The starting design is a 94-residue minibinder set against a universal stress protein from Tindallia sp. MSAO_Bac2. Nothing here is measured: the structures are computed, and every effect on binding comes from a prediction model's assessment of the interface.

Target sequence: MKLLVCVDGSKVTEKVLAKTAELVSGCRIDSITLIHVFDKVTFPVLDDGSVQYNEEILDSYNQMNEELLKERNHILEESAKKLKKTGVEPELLLKEGHPARTIISVAEEGAYDLIIIGSRGVSGLKKSLLGSISNAVIQETNVSVMVVK

Starting binder sequence: SLMREFKEEVKKIFGKSLEDLIFEAIYDYLTEGEFFDEYIYEVEKGDYTLRFLFHRDEDDKLILTITLLKNGEPLWRLNINLNEGKVISLEKIQ

Predicted complex (target, then binder):
């Protein structure tokens, strides 16, 4: 069984990794890939733009992105440490793109048997048992999906 | 323009430009909120709230909805496609 495990560094990620470890102990798992997908965020232009304003904000935004890239790789590395106790060494993938589309593309192109993804709660607006990313993954691929709550 | 009017009102109320407040909200989202399906960042001054809602539309695009409220009632709403950094709409509600 070939697993694609979606991680994001949240408290849900710890539950995802714990469930993954349970599967490894109870099932024959041939490979694990840990994937972290982050969305493209472009600082918005609200009008014609001031050259001075745009330059300072863009520099700060670029510095922020460099720091975040280090944190995203750290999420994958720490997740891998938690799974090394199972005896299965995970492959690590960091991807920039639309989260659901990227997860589906990787799962299908890599011929994965199971996608393991966390459910996200709704903050401040509506109750939801499934986040839009996990719901889109379930709806838009034939690969089996396990949602961890 | 309507955008200029909104930016001037935000600066008058909060003492910071809308662009600076957007940067702060995006920073907070990318460090704390990215893992949530929906995420809210708010700034309050007196009776006013500037609410930054990070969410996804039907096409899985990342949308930032900015609402200026007075005593819980919306006055302005700005929608941004955050993947592309482009304004979708701006409306004055009252």
């Amino acid at each position: 069984m070939k697993l694609l495990v979606c991680v994001d560094g949240s408290k849900v990620t710890e539950k995802v990794l714990a469930k993954t470890a349970e599967l490894v102990s109870g099932c024959r798992i041939d490979s694990i890939t840990l994937i972290h997908v982050f969305d493209k965020v472009t600082f918005p232009v609200l009008d014609d733009g001031s050259v001075q304003y745009n330059e300072e904000i863009l520099d700060s935004y670029n510095q922020m992105n460099e720091e975040l890239l280090k944190e995203r790789n750290h999420i994958l590395e720490e997740s891998a440490k938690k799974l090394k106790k199972t005896g299965v060494e995970p492959e690590l993938l960091l991807k920039e793109g639309h989260p659901a589309r990227t997860i589906i593309s990787v799962a299908e192109e890599g011929a994965y048997d199971l996608i393991i993804i966390g459910s996200r709660g709704v903050s401040g607006l509506k109750k939801s048992l499934l986040g839009s990313i996990s719901n889109a993954v379930i709806q838009e691929t034939n690969v089996s999906v396990m949602v961890v709550k | 323009s309507l955008m200029r009017e909104f930016k001037e009102e935000v600066k008058k109320i909060f003492g910071k430009s809308l662009e600076d407040l957007i940067f702060e909200a995006i920073y907070d989202y990318l460090t704390e909120g990215e893992f949530f399906d929906e995420y809210i960042y708010e700034v309050e001054k007196g009776d006013y709230t500037l609410r930054f809602l990070f969410h996804r539309d039907e096409d899985d695009k990342l949308i930032l909805t900015i609402t200026l409220l007075k005593n819980g009632e919306p006055l302005w709403r700005l929608n941004i496609n955050l993947n592309e950094g482009k304004v979708i709409s701006l409306e004055k509600i009252q």

The binder's second helix lies along a target loop and helix, with Ile22, Phe23 and Ile26 gathered around target Phe43, and Tyr27 and Leu30 on target Met64 and Leu68. Binder Leu82, Asn83 and Gly85 hydrogen-bond to the same target loop, while binder Glu34 and Arg56 form salt bridges with target Arg72 and Asp39. Each trial mutates the binder and is judged against the parent sequence, the best design up to that point.

## Trial 1: positions 22 and 30

Changing isoleucine 22 to leucine and leucine 30 to phenylalanine leaves predicted binding about the same. The new ring reaches beyond target Leu68 to Val41, Met64 and Arg72, but residue 22 lets go of target Leu46, and binder Gly85 loses its backbone hydrogen bond. Gains and losses may cancel, and the parent sequence stays.

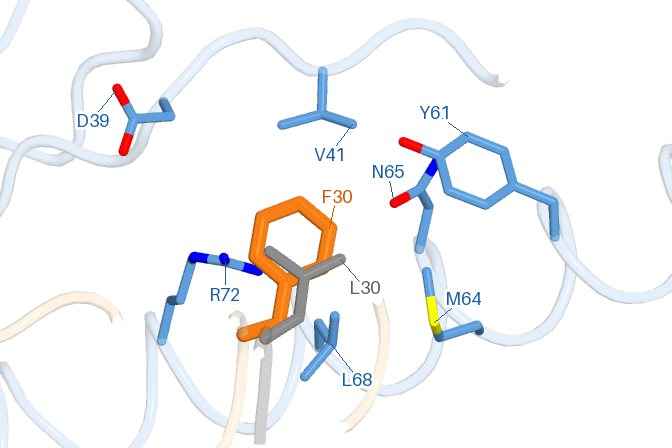
Leucine 30 (gray) to phenylalanine (orange), with target residues including Val41, Met64, Leu68 and Arg72 in blue. Dashes in these pictures mark polar contacts in a single prediction; the text counts only contacts that most of the models share.

## Trial 2: positions 30 and 37

With leucine 30 to methionine and aspartate 37 to threonine, predicted binding is stronger. Met30 keeps target Leu68 and adds Val41, spanning helix and loop. Thr37 trades the aspartate's hydrogen bonds to target Ser132 for a bond to the backbone of target Leu130, and binder Tyr29 and Glu32 gain hydrogen bonds to target Asp39 and Arg120. Either mutation could be responsible, and both are carried forward.

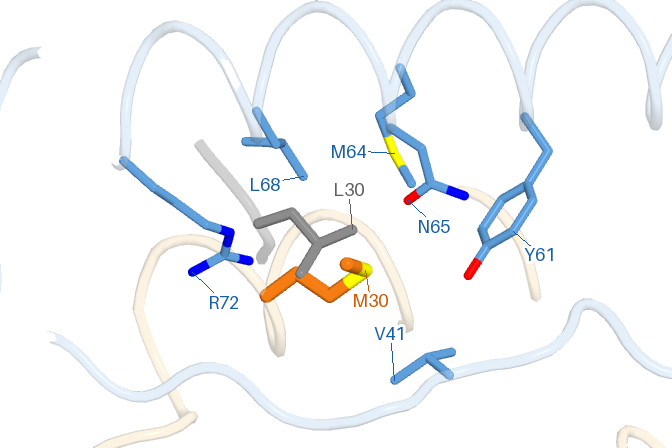
Leucine 30 to methionine, beside target Val41, Met64 and Leu68.

## Trial 3: positions 28 and 30

Aspartate 28 to arginine with methionine 30 to tyrosine ranks lower and is dropped. Residue 28 has no lasting target contact in either form. Tyr30 touches more than methionine does, adding target Met64 and Arg72 and hydrogen-bonding to the backbone of target Asp39 and Val41. However, binder Ile22 loses target Leu46, and binder Glu32 its bond to target Arg120, so accommodating the rigid ring may cost contacts elsewhere.

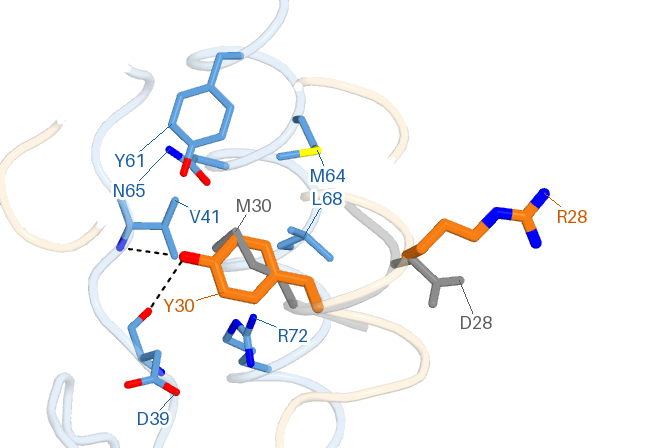
Methionine 30 to tyrosine and aspartate 28 to arginine, with target Asp39, Val41, Leu68 and Arg72.

## Trial 4: positions 31 and 82

The predicted effect of threonine 31 to leucine and leucine 82 to valine is negative, so neither is kept. Residue 31 only grazes the target helix before and after, and Val82 preserves both the contact with target Val41 and the backbone bond to target Thr42. The contacts offer no clear explanation.

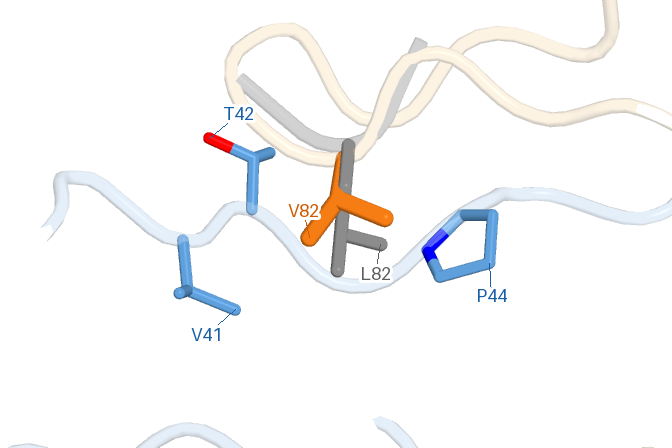
Leucine 82 to valine, near target Val41, Thr42 and Pro44.

## Trial 5: positions 4 and 34

Mutating arginine 4 to lysine and glutamate 34 to alanine is expected to hurt. Lys4 lacks the arginine's hydrogen bond to the backbone of target Asp48. Glu34 lies against target Phe38, bonds to the Asp39 backbone and pairs with Arg72, all of which the short alanine gives up. Both losses plausibly matter, and the parent sequence stands.

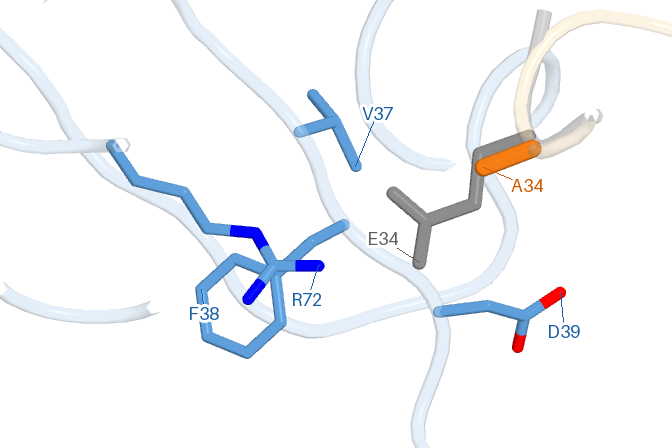
Glutamate 34 to alanine, with target Phe38, Asp39 and Arg72.

## Trial 6: positions 60 and 85

Aspartate 60 to tyrosine and glycine 85 to proline make predicted binding far weaker and are discarded. Tyr60 stays against target His98 and Arg101 and bonds to Glu140, but forfeits the salt bridge to Arg101. Pro85 rests on target Thr42 and Pro44 without the glycine's backbone bond to Val45. Proline has no amide hydrogen and restricts the backbone, which probably suits this pairing poorly.

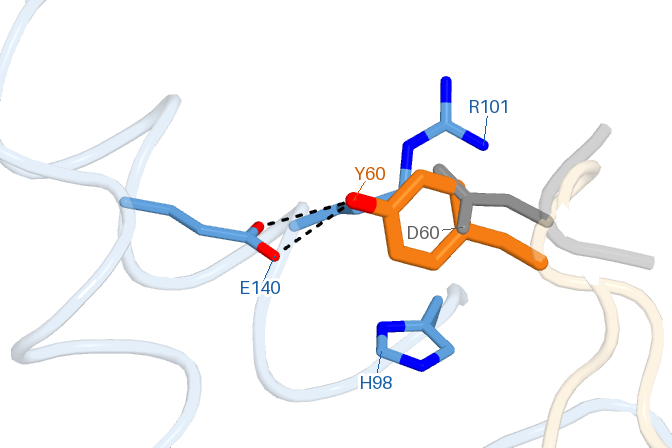
Aspartate 60 to tyrosine, among target His98, Arg101 and Glu140.

## Trial 7: positions 30 and 37

With methionine 30 to isoleucine and threonine 37 to aspartate, the design is less likely to bind, by the model. Ile30 reaches target Leu68 but no longer Val41, Asp37 returns to target Ser132, and binder Tyr29 loses its bond to target Asp39. This largely undoes the contact changes of trial 2, again without separating the positions. Met30 and Thr37 remain.

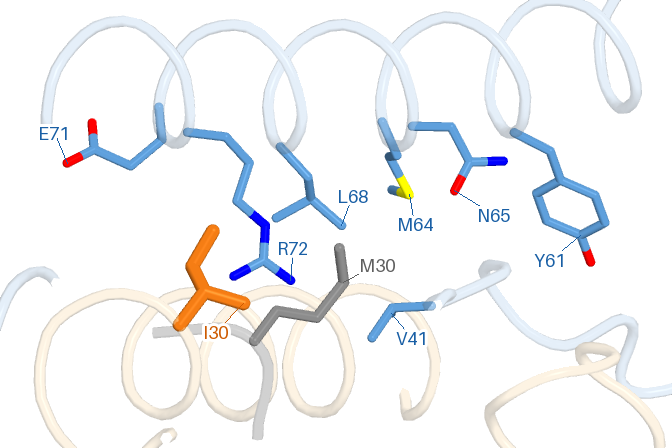
Methionine 30 to isoleucine, with target Val41, Leu68 and Arg72.

## Trial 8: positions 23 and 36

Phenylalanine 23 to leucine with phenylalanine 36 to tyrosine ranks higher and becomes the parent sequence. Leu23 gives up target Ser60 but holds Phe43, Ile57, Tyr61 and Met64, so this hydrophobic patch apparently does not require a ring. Tyr36 still lies on target Arg120 and adds a hydrogen bond to the Gly121 backbone, a plausible use of its hydroxyl. The gain belongs to the pair.

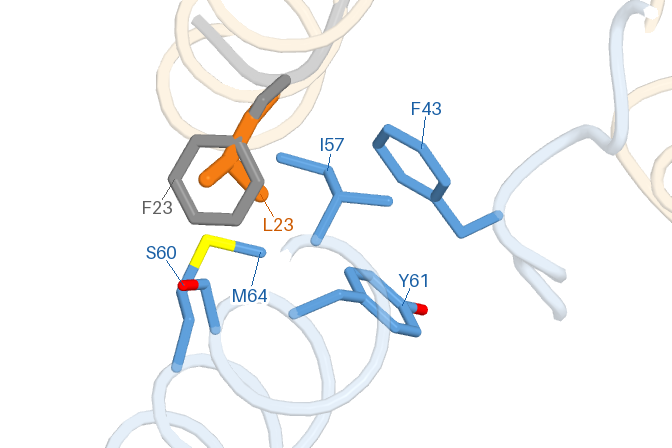
Phenylalanine 23 to leucine, among target Phe43, Ile57, Ser60, Tyr61 and Met64.

## Trial 9: positions 17 and 85

The predicted effect of serine 17 to aspartate and glycine 85 to alanine is neutral, and neither is adopted. Residue 17 loses only a glancing touch on target Tyr53. Ala85 exchanges the backbone bond to target Val45 for contact with Thr42, while the binder's first helix gains bonds to target Asp48. The Val45 bond therefore seems dispensable, or at least open to compensation.

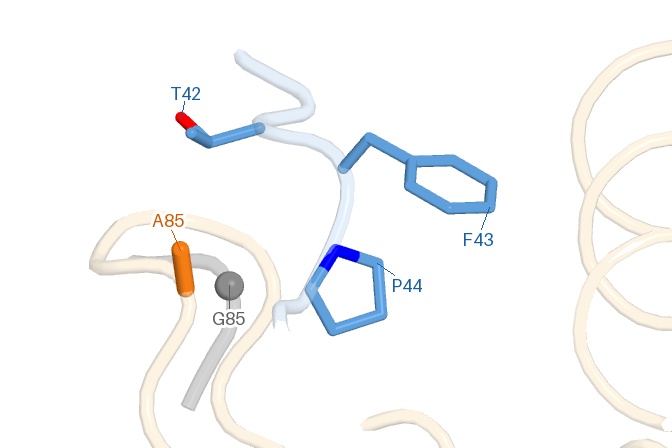
Glycine 85 to alanine, beside target Thr42, Phe43 and Pro44.

## Trial 10: positions 23 and 62

Leucine 23 to isoleucine with leucine 62 to alanine ranks far lower, and both leucines stay. Ile23 retains target Phe43 and Tyr61 but loses Ile57 and Met64, and binder Ile26 slips off target Phe43. Branching next to the backbone may give the wrong shape for this patch. Ala62 also scarcely reaches target Asp39, which the leucine rests against, so the cost may be shared.

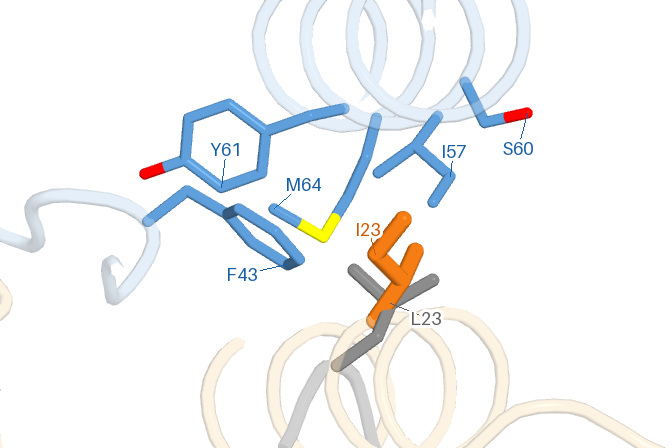
Leucine 23 to isoleucine, with target Phe43, Ile57, Tyr61 and Met64.

## Trial 11: positions 41 and 56

After tyrosine 41 to glutamate and arginine 56 to threonine, the design ranks about level, leaving the parent sequence in place. Binder residue 41 makes no persistent contact either way. Thr56 loses the salt bridge to target Asp39 but stays against target His98 and now hydrogen-bonds to it, perhaps an even exchange.

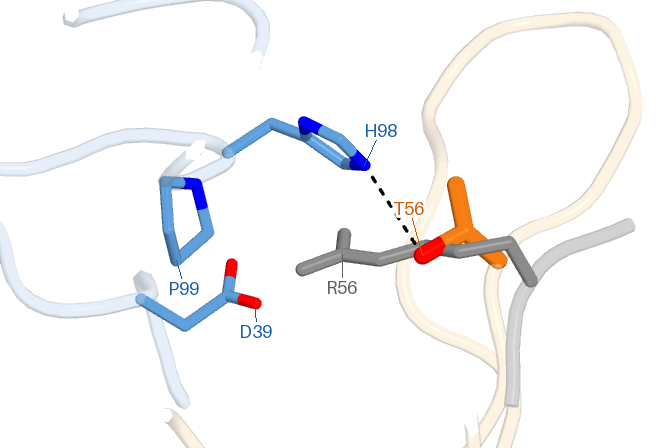
Arginine 56 to threonine, near target Asp39, His98 and Pro99.

## Trial 12: positions 22 and 30

Predicted binding weakens with isoleucine 22 to arginine and methionine 30 to arginine, and neither is retained. Both arginines find hydrogen bonds, Arg22 to target Pro44 and Arg30 to target Asp39 and Asn65. Yet both bring charge into largely hydrophobic surroundings, and Arg30 sits close to the target's positive Arg72. Desolvation and repulsion probably outweigh the new bonds.

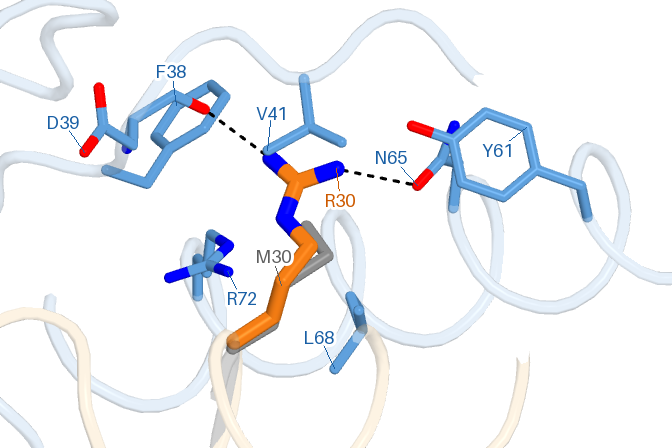
Methionine 30 to arginine, with target Asp39, Val41, Asn65, Leu68 and Arg72.

## Trial 13: positions 35 and 36

Phenylalanine 35 to valine and tyrosine 36 to threonine are together expected to hurt, so the rings stay. Val35 loses the phenylalanine's hold on target Asp8 and Arg120. Thr36 meets target Ile133 but gives up Arg120 and the bond to Gly121. These small side chains seem too short to cover the same surface.

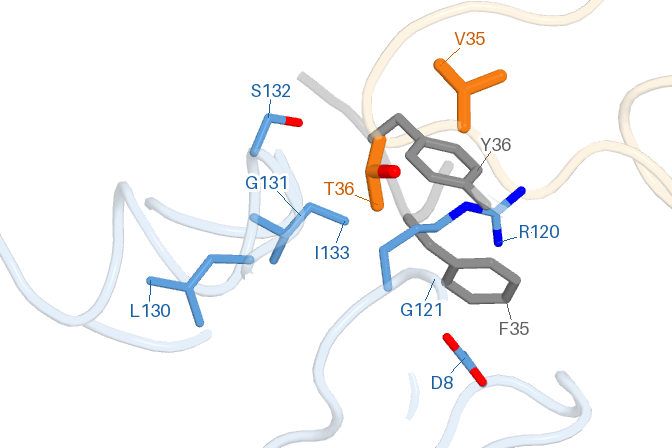
Tyrosine 36 to threonine and phenylalanine 35 to valine, with target Asp8, Arg120, Gly121 and Ile133.

## Trial 14: positions 35 and 56

The model rates binding less likely with phenylalanine 35 to leucine and arginine 56 to glutamine, and the pair is set aside. Leu35 keeps target Asp8 but swaps Arg120 for Ile133. Gln56 only brushes target Asp39 and His98, losing the salt bridge without the replacement bond that threonine finds. Either change could account for the decline.

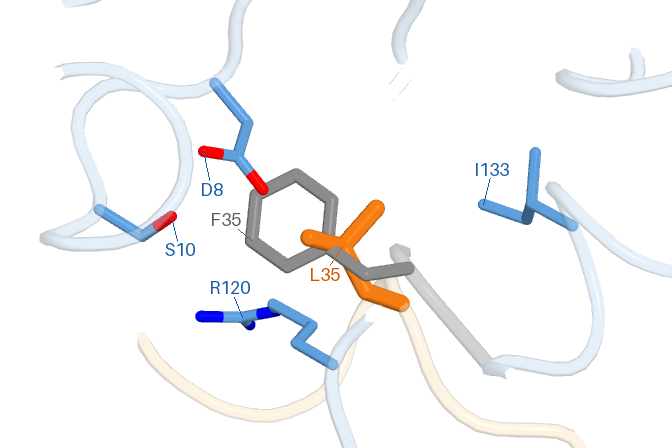
Phenylalanine 35 to leucine, near target Asp8, Arg120 and Ile133.

## Trial 15: positions 26 and 83

Isoleucine 26 to threonine and asparagine 83 to serine have a large negative predicted effect and are not kept. Thr26 still touches target Val41 and Phe43, but offers them a smaller, more polar surface. Ser83 loses the asparagine's hydrogen bonds to target Lys40 and Thr42. Disturbing both packing and hydrogen bonding on the same target loop may explain the size of the drop.

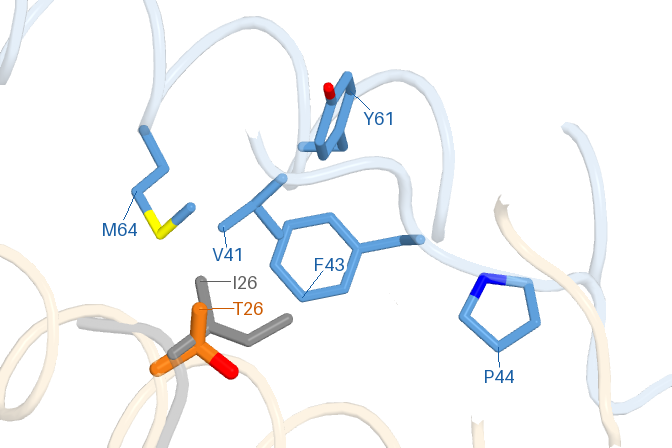
Isoleucine 26 to threonine, among target Val41, Phe43, Tyr61 and Met64.

## Trial 16: positions 31 and 35

Threonine 31 to aspartate with phenylalanine 35 to leucine gives weaker predicted binding, and the parent sequence holds. Asp31 loses only a marginal touch on target Leu68, and this time Leu35 keeps both target Asp8 and Arg120, so these contacts explain little. Still, every trial replacing Phe35 ranks lower, which suggests that its broad ring matters.

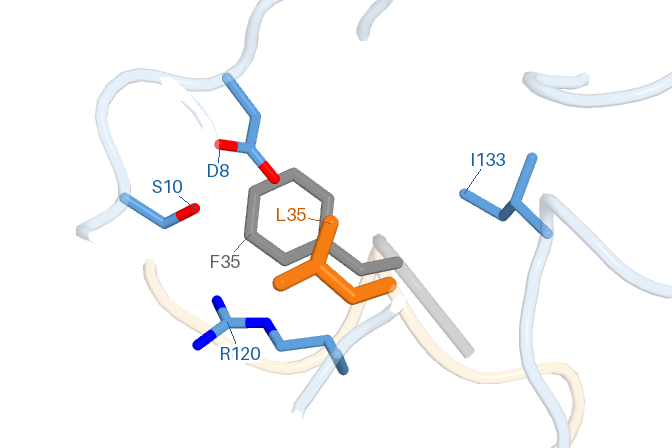
Phenylalanine 35 to leucine, with target Asp8, Ser10, Arg120 and Ile133.

## Trial 17: positions 34 and 82

Glutamate 34 to methionine and leucine 82 to alanine are together expected to help, and both enter the parent sequence. Met34 gives up the salt bridge to target Arg72 and the bond to Asp39, but lies against Phe38 and Asp39. Given the alanine in trial 5, reach may matter more here than charge. Ala82 keeps its backbone bond to target Thr42 and releases target Val41, which binder Tyr29 now contacts.

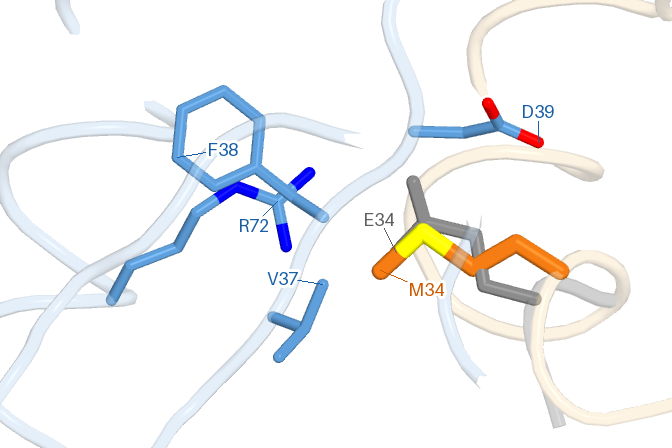
Glutamate 34 to methionine, beside target Val37, Phe38, Asp39 and Arg72.

## Trial 18: positions 3 and 19

With methionine 3 to histidine and glutamate 19 to lysine, predicted binding is essentially unchanged, and neither is taken up. Lys19 leaves target Phe43 but gains Tyr53, a salt bridge to Asp48 and a hydrogen bond to Asn54. His3 shifts from target Leu46 to Asp47, and binder Lys7 also loses target Leu46. The polar gains may just offset the lost packing.

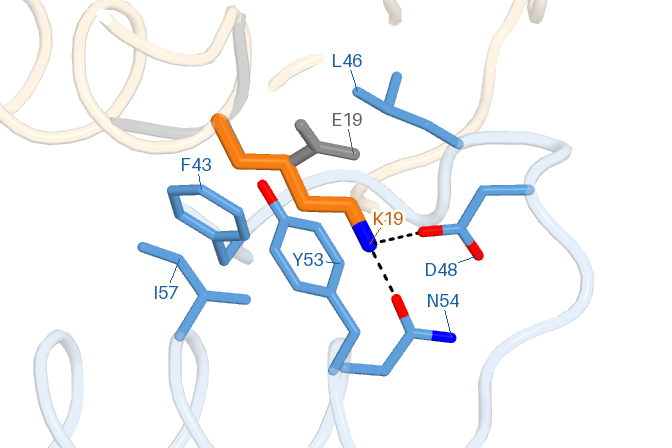
Glutamate 19 to lysine, with target Phe43, Leu46, Asp48, Tyr53 and Asn54.

## The final design

The best design comes from trial 17 and ranks far above the start, with a confidently predicted interface. It carries Leu23, Met30, Met34, Tyr36, Thr37 and Ala82.

Final binder sequence: SLMREFKEEVKKIFGKSLEDLILEAIYDYMTEGMFYTEYIYEVEKGDYTLRFLFHRDEDDKLILTITLLKNGEPLWRLNINANEGKVISLEKIQ

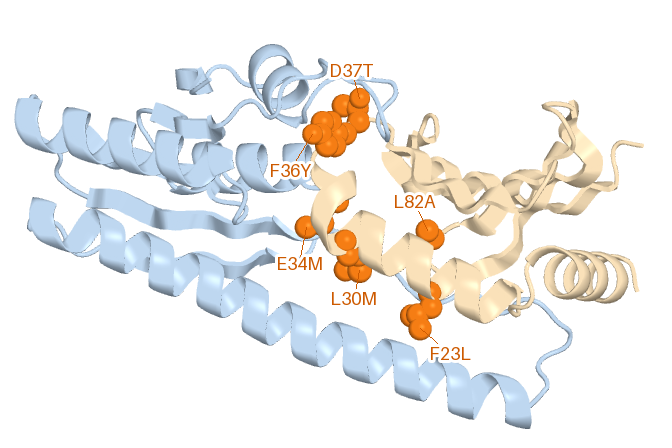
The whole final complex, with the target pale blue, the binder pale orange and side chains that differ from the start as orange spheres.

Because the mutations come in pairs, preferences at single positions are inferences. The predictions favor a hydrophobic face on the binder's second helix: isoleucines at 22 and 26 and leucine at 23 around target Phe43, and a flexible methionine at 30 between target Val41 and Leu68. Further along, they favor a long side chain such as methionine at 34, and aromatic rings at 35 and 36 against target Arg120, followed by threonine at 37.

Around this core, they favor keeping the hydrogen bonds from binder Asn83 and the backbone of residue 82 to the target loop at Lys40 and Thr42, and an acid at 60 opposite target Arg101. Binder positions 3, 17, 19 and 41 look more forgiving. The model disfavors designs with charged or polar side chains at 22, 26 or 30, isoleucine at 23 or 30, smaller residues at 35, or alanine at 62, as well as proline at 85. Extra hydrogen bonds bring no predicted gain in the trials that put polar groups into the hydrophobic core.